# Designing a nanobody against a bacterial PTS EIIA domain

The target is a bacterial PTS EIIA type-2 domain-containing protein.

Target sequence: MEVKDIVDIDTIKTNMNVKSKEEAIQKLAEVLLANEYITDVEAFLKDIYAREAVGQTGIGNYIAIPHGNSDAVQKVGVAIGITEQEIPWETLDGKGVKGIILFVVPKQNDGSKQHLKLLSLFARKLGNDEVVEKMLMAKNAEDVKAALI

Starting nanobody, numbered sequentially along the chain: EVQLLESGGGLVQPGGSLRLSCAASGFTFSGSTMSWVRQAPGKGPEWVSGIMVEIGVGYYARSVKGRFTISRDNSKNTLYLQMNSLRAEDTAVYYCAREKPYSRSGSIDERFDYRGQGTLVTVSS

In silico complex, binder last:
Amino acid sequence: MEVKDIVDIDTIKTNMNVKSKEEAIQKLAEVLLANEYITDVEAFLKDIYAREAVGQTGIGNYIAIPHGNSDAVQKVGVAIGITEQEIPWETLDGKGVKGIILFVVPKQNDGSKQHLKLLSLFARKLGNDEVVEKMLMAKNAEDVKAALI
Amino acid sequence: EVQLLESGGGLVQPGGSLRLSCAASGFTFSGSTMSWVRQAPGKGPEWVSGIMVEIGVGYYARSVKGRFTISRDNSKNTLYLQMNSLRAEDTAVYYCAREKPYSRSGSIDERFDYRGQGTLVTVSS
């Protein structure tokens, strides 16, 4: 499984006019529902926020990677949002967020290895300053995907 | 009671290496986001590196990226910081810290609910 196999331009939103973490996650979950990645926004968000309560998902450099195992998931993937303005978020470096990669991960039976591999693939790319810069400056979904490939 | 005990500091020449350790007890270490924070003489605290709960990928302040590596061993309740290519500006007391999951503050004292006593790293010719 590679980044190119799971990044879907139909679940990437640029120029998101959102002002909070909660608004951003809600809009991305609605995109995931519309593209049949999840079956229930409320149930999915409950699982995302259960993970948010454990520790930061803002990895620094204006990036967050919210995730959580959920029974509401039908298809493994991501939703990606690039916001118009920096929004508040719990981050490792104490800054806000402009780029959000919301992971779509089913509850684990034996899928923990695939889930961790997916998280690790994105985590490594997002540690690259050039990748982050290109992604955050992107004006459309195709350019967001191109930055991550 | 939550305890964090840093070790491995010392005097080292520029370009040298040190490995810091942080022994953790009194909480579920594997379920906590952990960071290294440093405080140079006469300066405020600075976040250095952090590691998330689920993955072994570390994140770093720009000043140390490429030189420092954070890791954790959940079976030993221990956090590590491998410091390579040390510079005089890395001289500081290094603290192991547990992050609060809900803080959005840029202030170090508000982002962490516990930290240790620290271990001194001195980089000098």
């Amino acid at each position: 499984m590679e980044v190119k196999d799971i990044v879907d331009i139909d679940t990437i939103k640029t120029n998101m006019n959102v002002k909070s973490k909660e608004e951003a996650i809600q809009k991305l979950a609605e995109v995931l529902l519309a593209n049949e990645y999840i079956t229930d926004v409320e149930a999915f968000l409950k699982d995302i926020y259960a993970r948010e309560a454990v520790g930061q998902t803002g990895i620094g450099n204006y990036i967050a990677i919210p995730h959580g195992n959920s029974d509401a998931v039908q298809k493994v993937g991501v939703a990606i949002g690039i916001t118009e303005q920096e929004i508040p978020w719990e981050t490792l470096d104490g800054k806000g967020v402009k780029g959000i990669i919301l992971f779509v991960v089913p509850k684990q039976n034996d899928g923990s290895k695939q889930h961790l591999k997916l998280l690790s693939l994105f985590a490594r790319k997002l540690g690259n300053d050039e990748v982050v810069e290109k992604m955050l400056m992107a004006k459309n979904a195709e350019d967001v995907k191109a930055a991550l490939i | 009671e939550v305890q964090l005990l840093e070790s491995g500091g010392g005097l080292v020449q520029p370009g040298g290496s040190l490995r810091l350790s942080c022994a953790a007890s009194g909480f579920t270490f594997s379920g906590s986001t952990m960071s290294w924070v440093r405080q140079a003489p006469g300066k405020g605290p600075e976040w250095v590196s952090g590691i998330m709960v689920e993955i072994g990928v570390g994140y770093y302040a720009r000043s140390v990226k490429g030189r420092f590596t954070i890791s954790r061993d959940n079976s030993k309740n221990t956090l590590y910081l491998q410091m390579n290519s040390l510079r005089a500006e890395d001289t500081a007391v290094y603290y192991c810290a547990r992050e609060k999951p809900y803080s959005r503050s840029g202030s170090i004292d508000e982002r962490f609910d516990y930290r240790g006593q620290g271990t001194l790293v001195t980089v000098s010719s």

All structures and binding outcomes here come from computation, and none has been measured.

## CDR1 and CDR2

Step 1. What happens when the binder's CDR1 takes the replacements T33H and S35W?

Result: The pair is predicted to destabilize the complex greatly. The small T33 lightly contacts target G55, Q56 and L92, and S35 just reaches L92. The larger rings may not fit, but the variant has no reliable modelled pose to confirm this. The starting design remains the current lead.

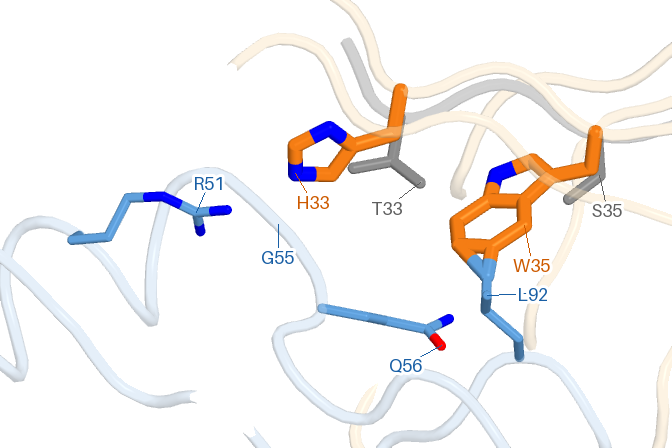
T33H and S35W near target G55, Q56 and L92, with old side chains gray, new ones orange and target residues blue. Here and below, any dashes link polar atoms that lie close in one sampled model; the text counts only contacts that most of the models share.

Step 2. How does V57Y in CDR2 fare?

Result: The predicted effect is negative, so valine stays. Both side chains rest against target A123 and R124, giving the larger ring no new partner. Elsewhere, binder Y102 gains contact with target E52, while binder R111 loses target G94.

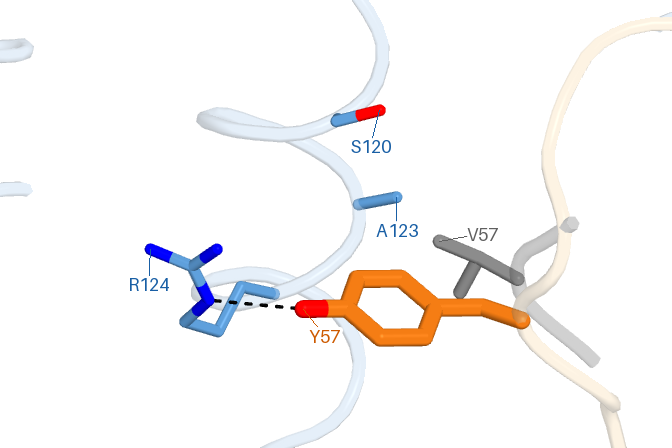
V57Y beside target S120, A123 and R124.

Step 3. What comes of pairing I55T in CDR2 with Y102H in CDR3?

Result: Together they are predicted to stabilize the complex, and both enter the current lead. T55 keeps isoleucine's contact with target L119 and adds S120, a plausible neighbor for a small polar side chain. Y102 only grazes target E90, whereas H102 hydrogen-bonds to the backbone of target A53. Binder R111 gains a bond to the target T91 backbone, although binder R104 loses its salt bridge with target E22. Neither replacement can be credited alone.

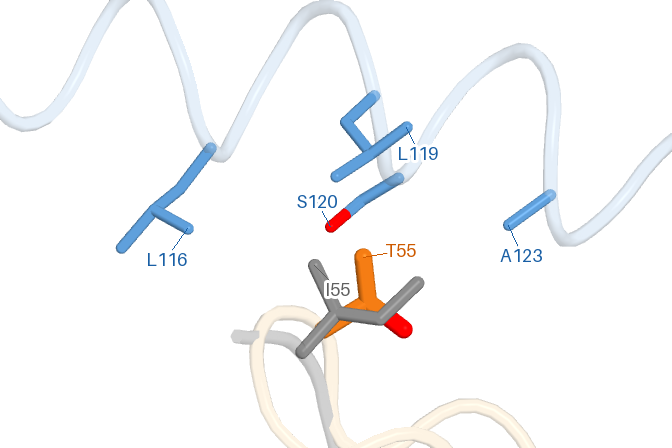
I55T beside target L116, L119, S120 and A123.

## CDR3 and CDR1

Step 4. What does G106R in CDR3 do?

Result: The predicted effect is neutral, and glycine stays. G106 has no stable contact, while arginine forms a salt bridge with target E86. Hydrogen bonds are gained and lost elsewhere, and binder R104 approaches a like charge, target K21, so the changes may cancel.

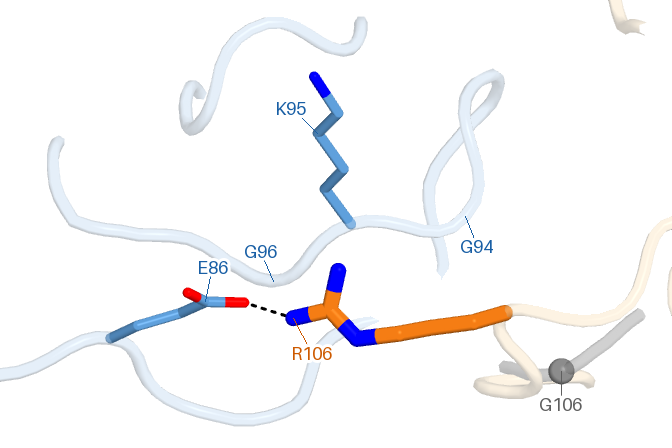
G106R near target E86, G94 and K95.

Step 5. What if G106R comes with G31E in CDR1?

Result: Predicted stability is about the same, so neither is kept. The pose shifts, and where the glycines have no lasting partners, E31 only brushes target V54 and R106 skims target E86 and G94.

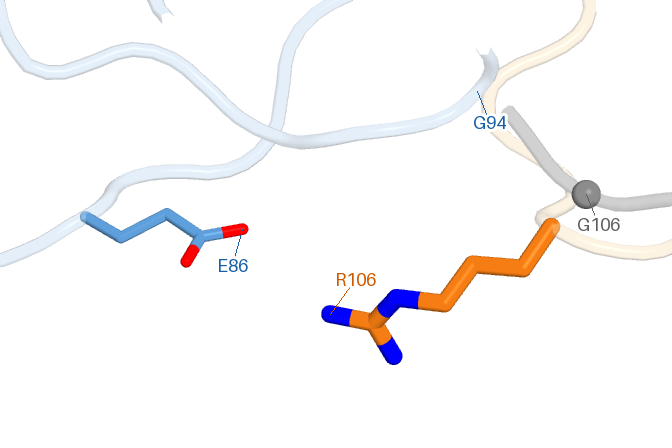
G106R near target E86 and G94.

Step 6. How does the complex respond to T33I in CDR1 with S105G in CDR3?

Result: The predicted effect is strongly negative, and both are dropped. T33 just reaches target L92, whereas I33 presses against target G55 and Q56. G105 gives up serine's light contacts with target W89 and E90. Binder R111 loses its bond to target T91, and binder F112 loses target L92. Crowding at 33 or a more flexible CDR3 could be responsible.

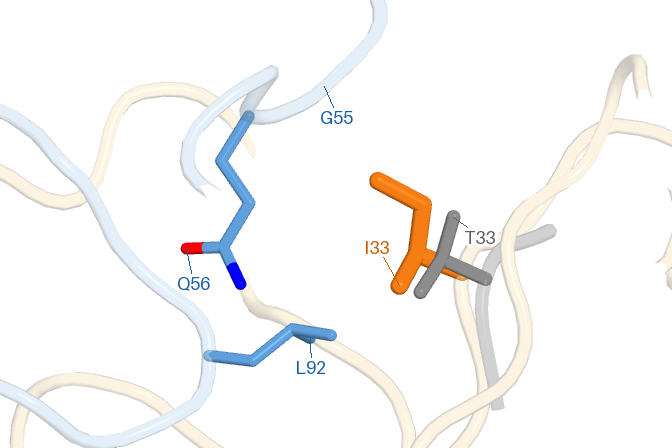
T33I beside target G55, Q56 and L92.

Step 7. What about T33V together with G106R?

Result: The pair is predicted to leave stability about unchanged and is not adopted. V33 lies against target G55, while R106 forms a salt bridge with target E86 and contacts K95. Since G106R alone is also neutral, position 33 appears to tolerate valine, which is close to threonine in size.

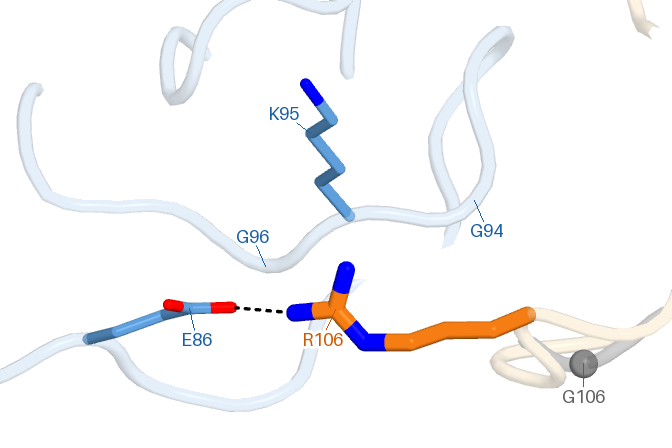
G106R with target E86, G94, K95 and G96.

Step 8. What does G31E do by itself?

Result: It is predicted to destabilize the complex, so G31 remains. Neither residue makes a lasting target contact, and the only gain is between binder T55 and target A123. The contacts do not explain this outcome.

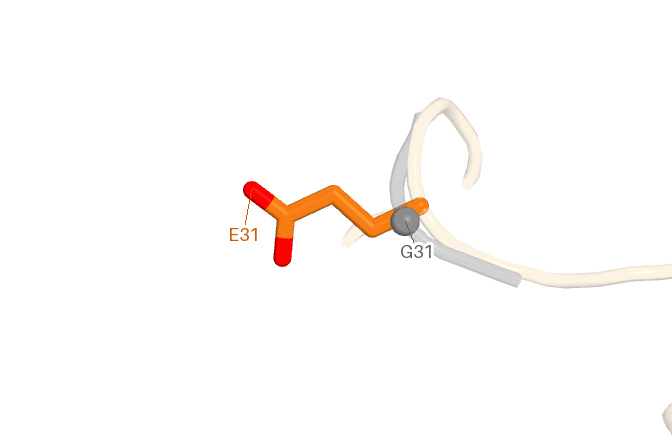
G31E, with no target residue close enough to draw.

## CDR3 at target Q56 and the W89–G94 loop

Step 9. What follows from R111S and F112M in CDR3?

Result: A large destabilization is predicted, and the current lead stands. R111 hydrogen-bonds to the backbone of target T91 and L92 and lies against G94, while the short serine merely grazes target Q56. M112 preserves phenylalanine's contact with target L92. Losing arginine's reach is therefore the likelier cause, though it is not tested alone.

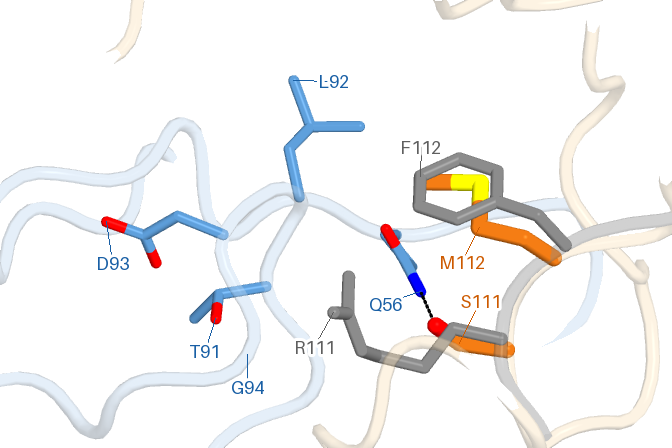
R111S and F112M near target Q56, T91, L92 and G94.

Step 10. How do the CDR3 replacements H102I and S103Y fare?

Result: Their predicted effect is positive, and both join the current lead. I102 gives up histidine's bond to the target A53 backbone. S103 only brushes target Q56 and E90, but Y103 lies against E90, bonds to it through its own backbone, and hydrogen-bonds to the backbone of target W89 and T91. A ring tipped with a hydroxyl plausibly suits this loop, although the gain belongs to the pair.

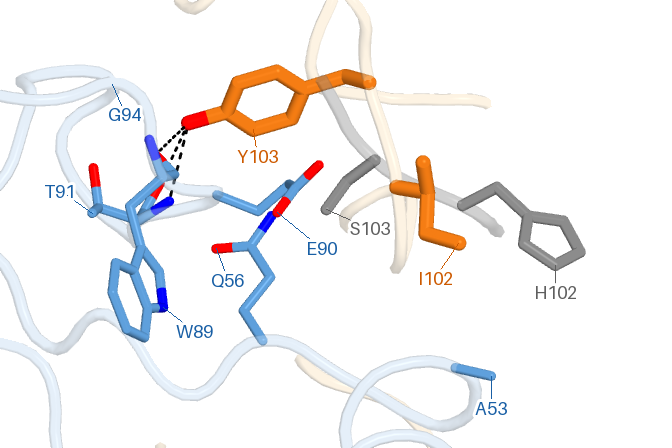
S103Y and H102I near target A53, W89, E90 and T91, with the old binder laid onto the new pose.

Step 11. What does G106R do now that CDR3 carries I102 and Y103?

Result: Here it is predicted to destabilize the complex, and glycine is retained. G106 just reaches target G94, while arginine contacts G94 and K95 and forms a salt bridge with E86. However, binder Y103 loses its bonds to target W89 and E90, and binder R62 loses its salt bridge with target D129. The new charge pair seems to cost more than it returns.

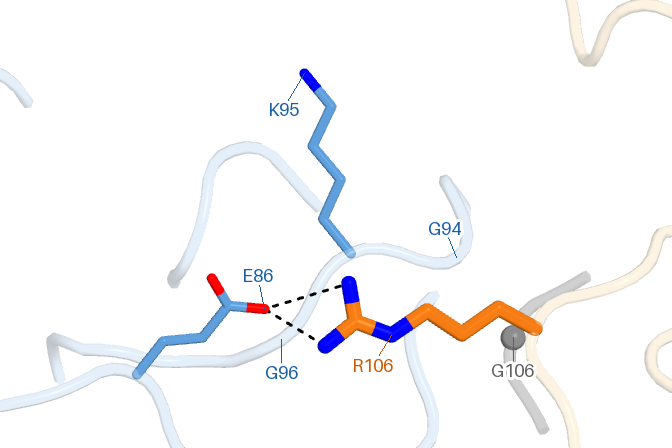
G106R beside target E86, G94 and K95.

Step 12. What is the effect of E99H in CDR3?

Result: This replacement is predicted to stabilize the complex and is carried forward. Histidine loses glutamate's hydrogen bond to target Q56 but stays against that residue and also reaches target L92. The benefit may come from added packing, or from removing a negative charge near the target's acidic loop.

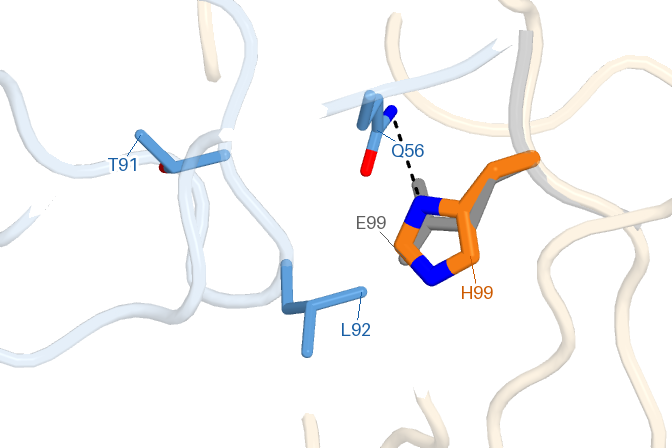
E99H among target Q56, T91 and L92.

## CDR2 and CDR3 across the site

Step 13. What does M52I in CDR2 change?

Result: The predicted effect is neutral, so methionine stays. Both hydrophobic side chains contact target I59, and isoleucine also meets target L92 without evident benefit.

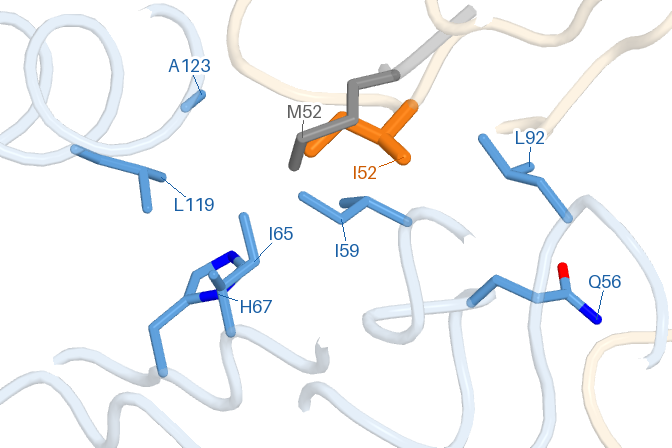
M52I near target I59, I65 and L92.

Step 14. What happens with G50D in CDR2 and Y103W in CDR3?

Result: They are predicted to destabilize the complex severely and are discarded. Where glycine scarcely meets target L92, aspartate sets a charge against that hydrophobic side chain. Binder W47 loses its bond to the target L92 backbone, and binder Y59 loses contact with the same leucine. W103 still rests on target E90 but lacks tyrosine's hydrogen bonds. Either replacement could account for the loss.

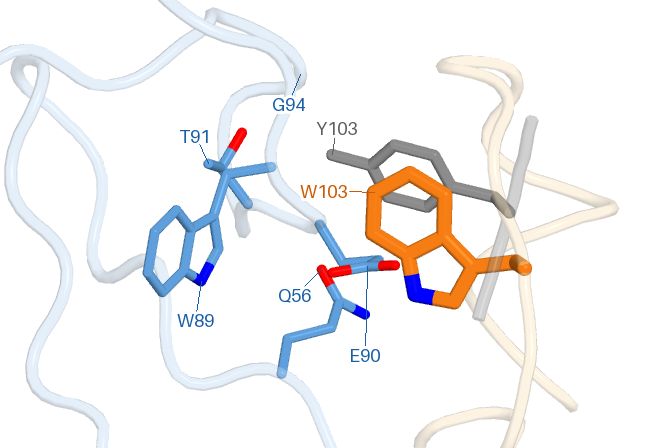
Y103W beside target W89, E90 and T91.

Step 15. How does E54Y in CDR2 combine with H99N in CDR3?

Result: Predicted stability hardly moves, and neither is adopted. Y54 trades glutamate's salt bridge with target R51 and hydrogen bond to target H67 for packing against target R51 and V54. N99 keeps contact with target Q56 but loses L92. Both may be tolerated, or their effects may offset each other.

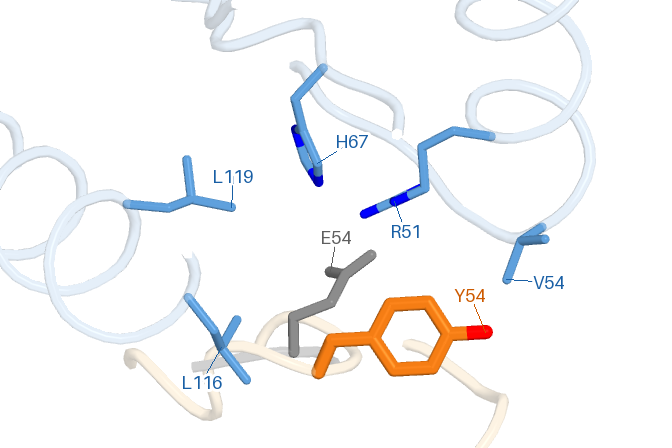
E54Y near target R51, V54 and H67.

## What this target wants from a binder

The best design comes from step 12. It differs from the start by I55T, E99H, Y102I and S103Y, and is predicted to form a far more stable complex.

Final sequence: EVQLLESGGGLVQPGGSLRLSCAASGFTFSGSTMSWVRQAPGKGPEWVSGIMVETGVGYYARSVKGRFTISRDNSKNTLYLQMNSLRAEDTAVYYCARHKPIYRSGSIDERFDYRGQGTLVTVSS

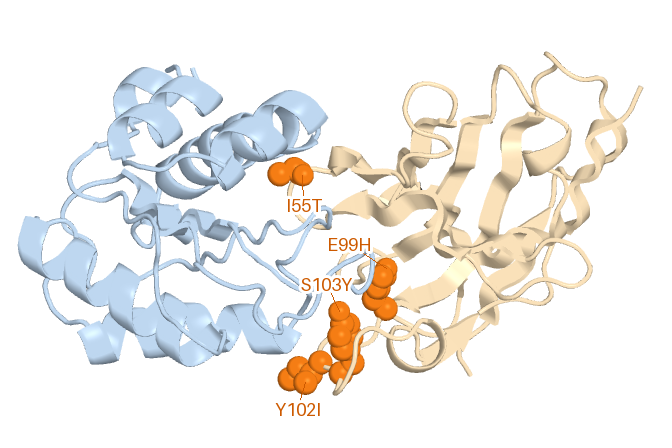
The whole final complex, with the target pale blue, the binder pale orange and side chains that differ from the start as orange spheres.

The predictions favor a binder that hydrogen-bonds to the backbone of the target's W89–G94 loop and surrounds its L92. Tyrosine at 103, arginine at 111 and framework W47 supply those bonds, while binder Y59 and H99 lie against the leucine. At 99, histidine is preferred to glutamate.

Across the rest of the site, the favored binder has a hydrophobic residue at 52 for target I59, and compact T55 and V57 along the target's L119–R124 helix. Binder E54 and K65 form salt bridges with target R51 and D129 respectively, though the former appears replaceable.

The predictions disfavor tyrosine at 57, glutamate alone at 31, and arginine at 106 once Y103 is present. They also disfavor the paired changes that enlarge 33 and 35, put isoleucine at 33 with glycine at 105, shorten 111 alongside F112M, or charge 50 while replacing Y103. Preserving the hydrogen bonds to the target loop appears more valuable than adding a salt bridge at its edge.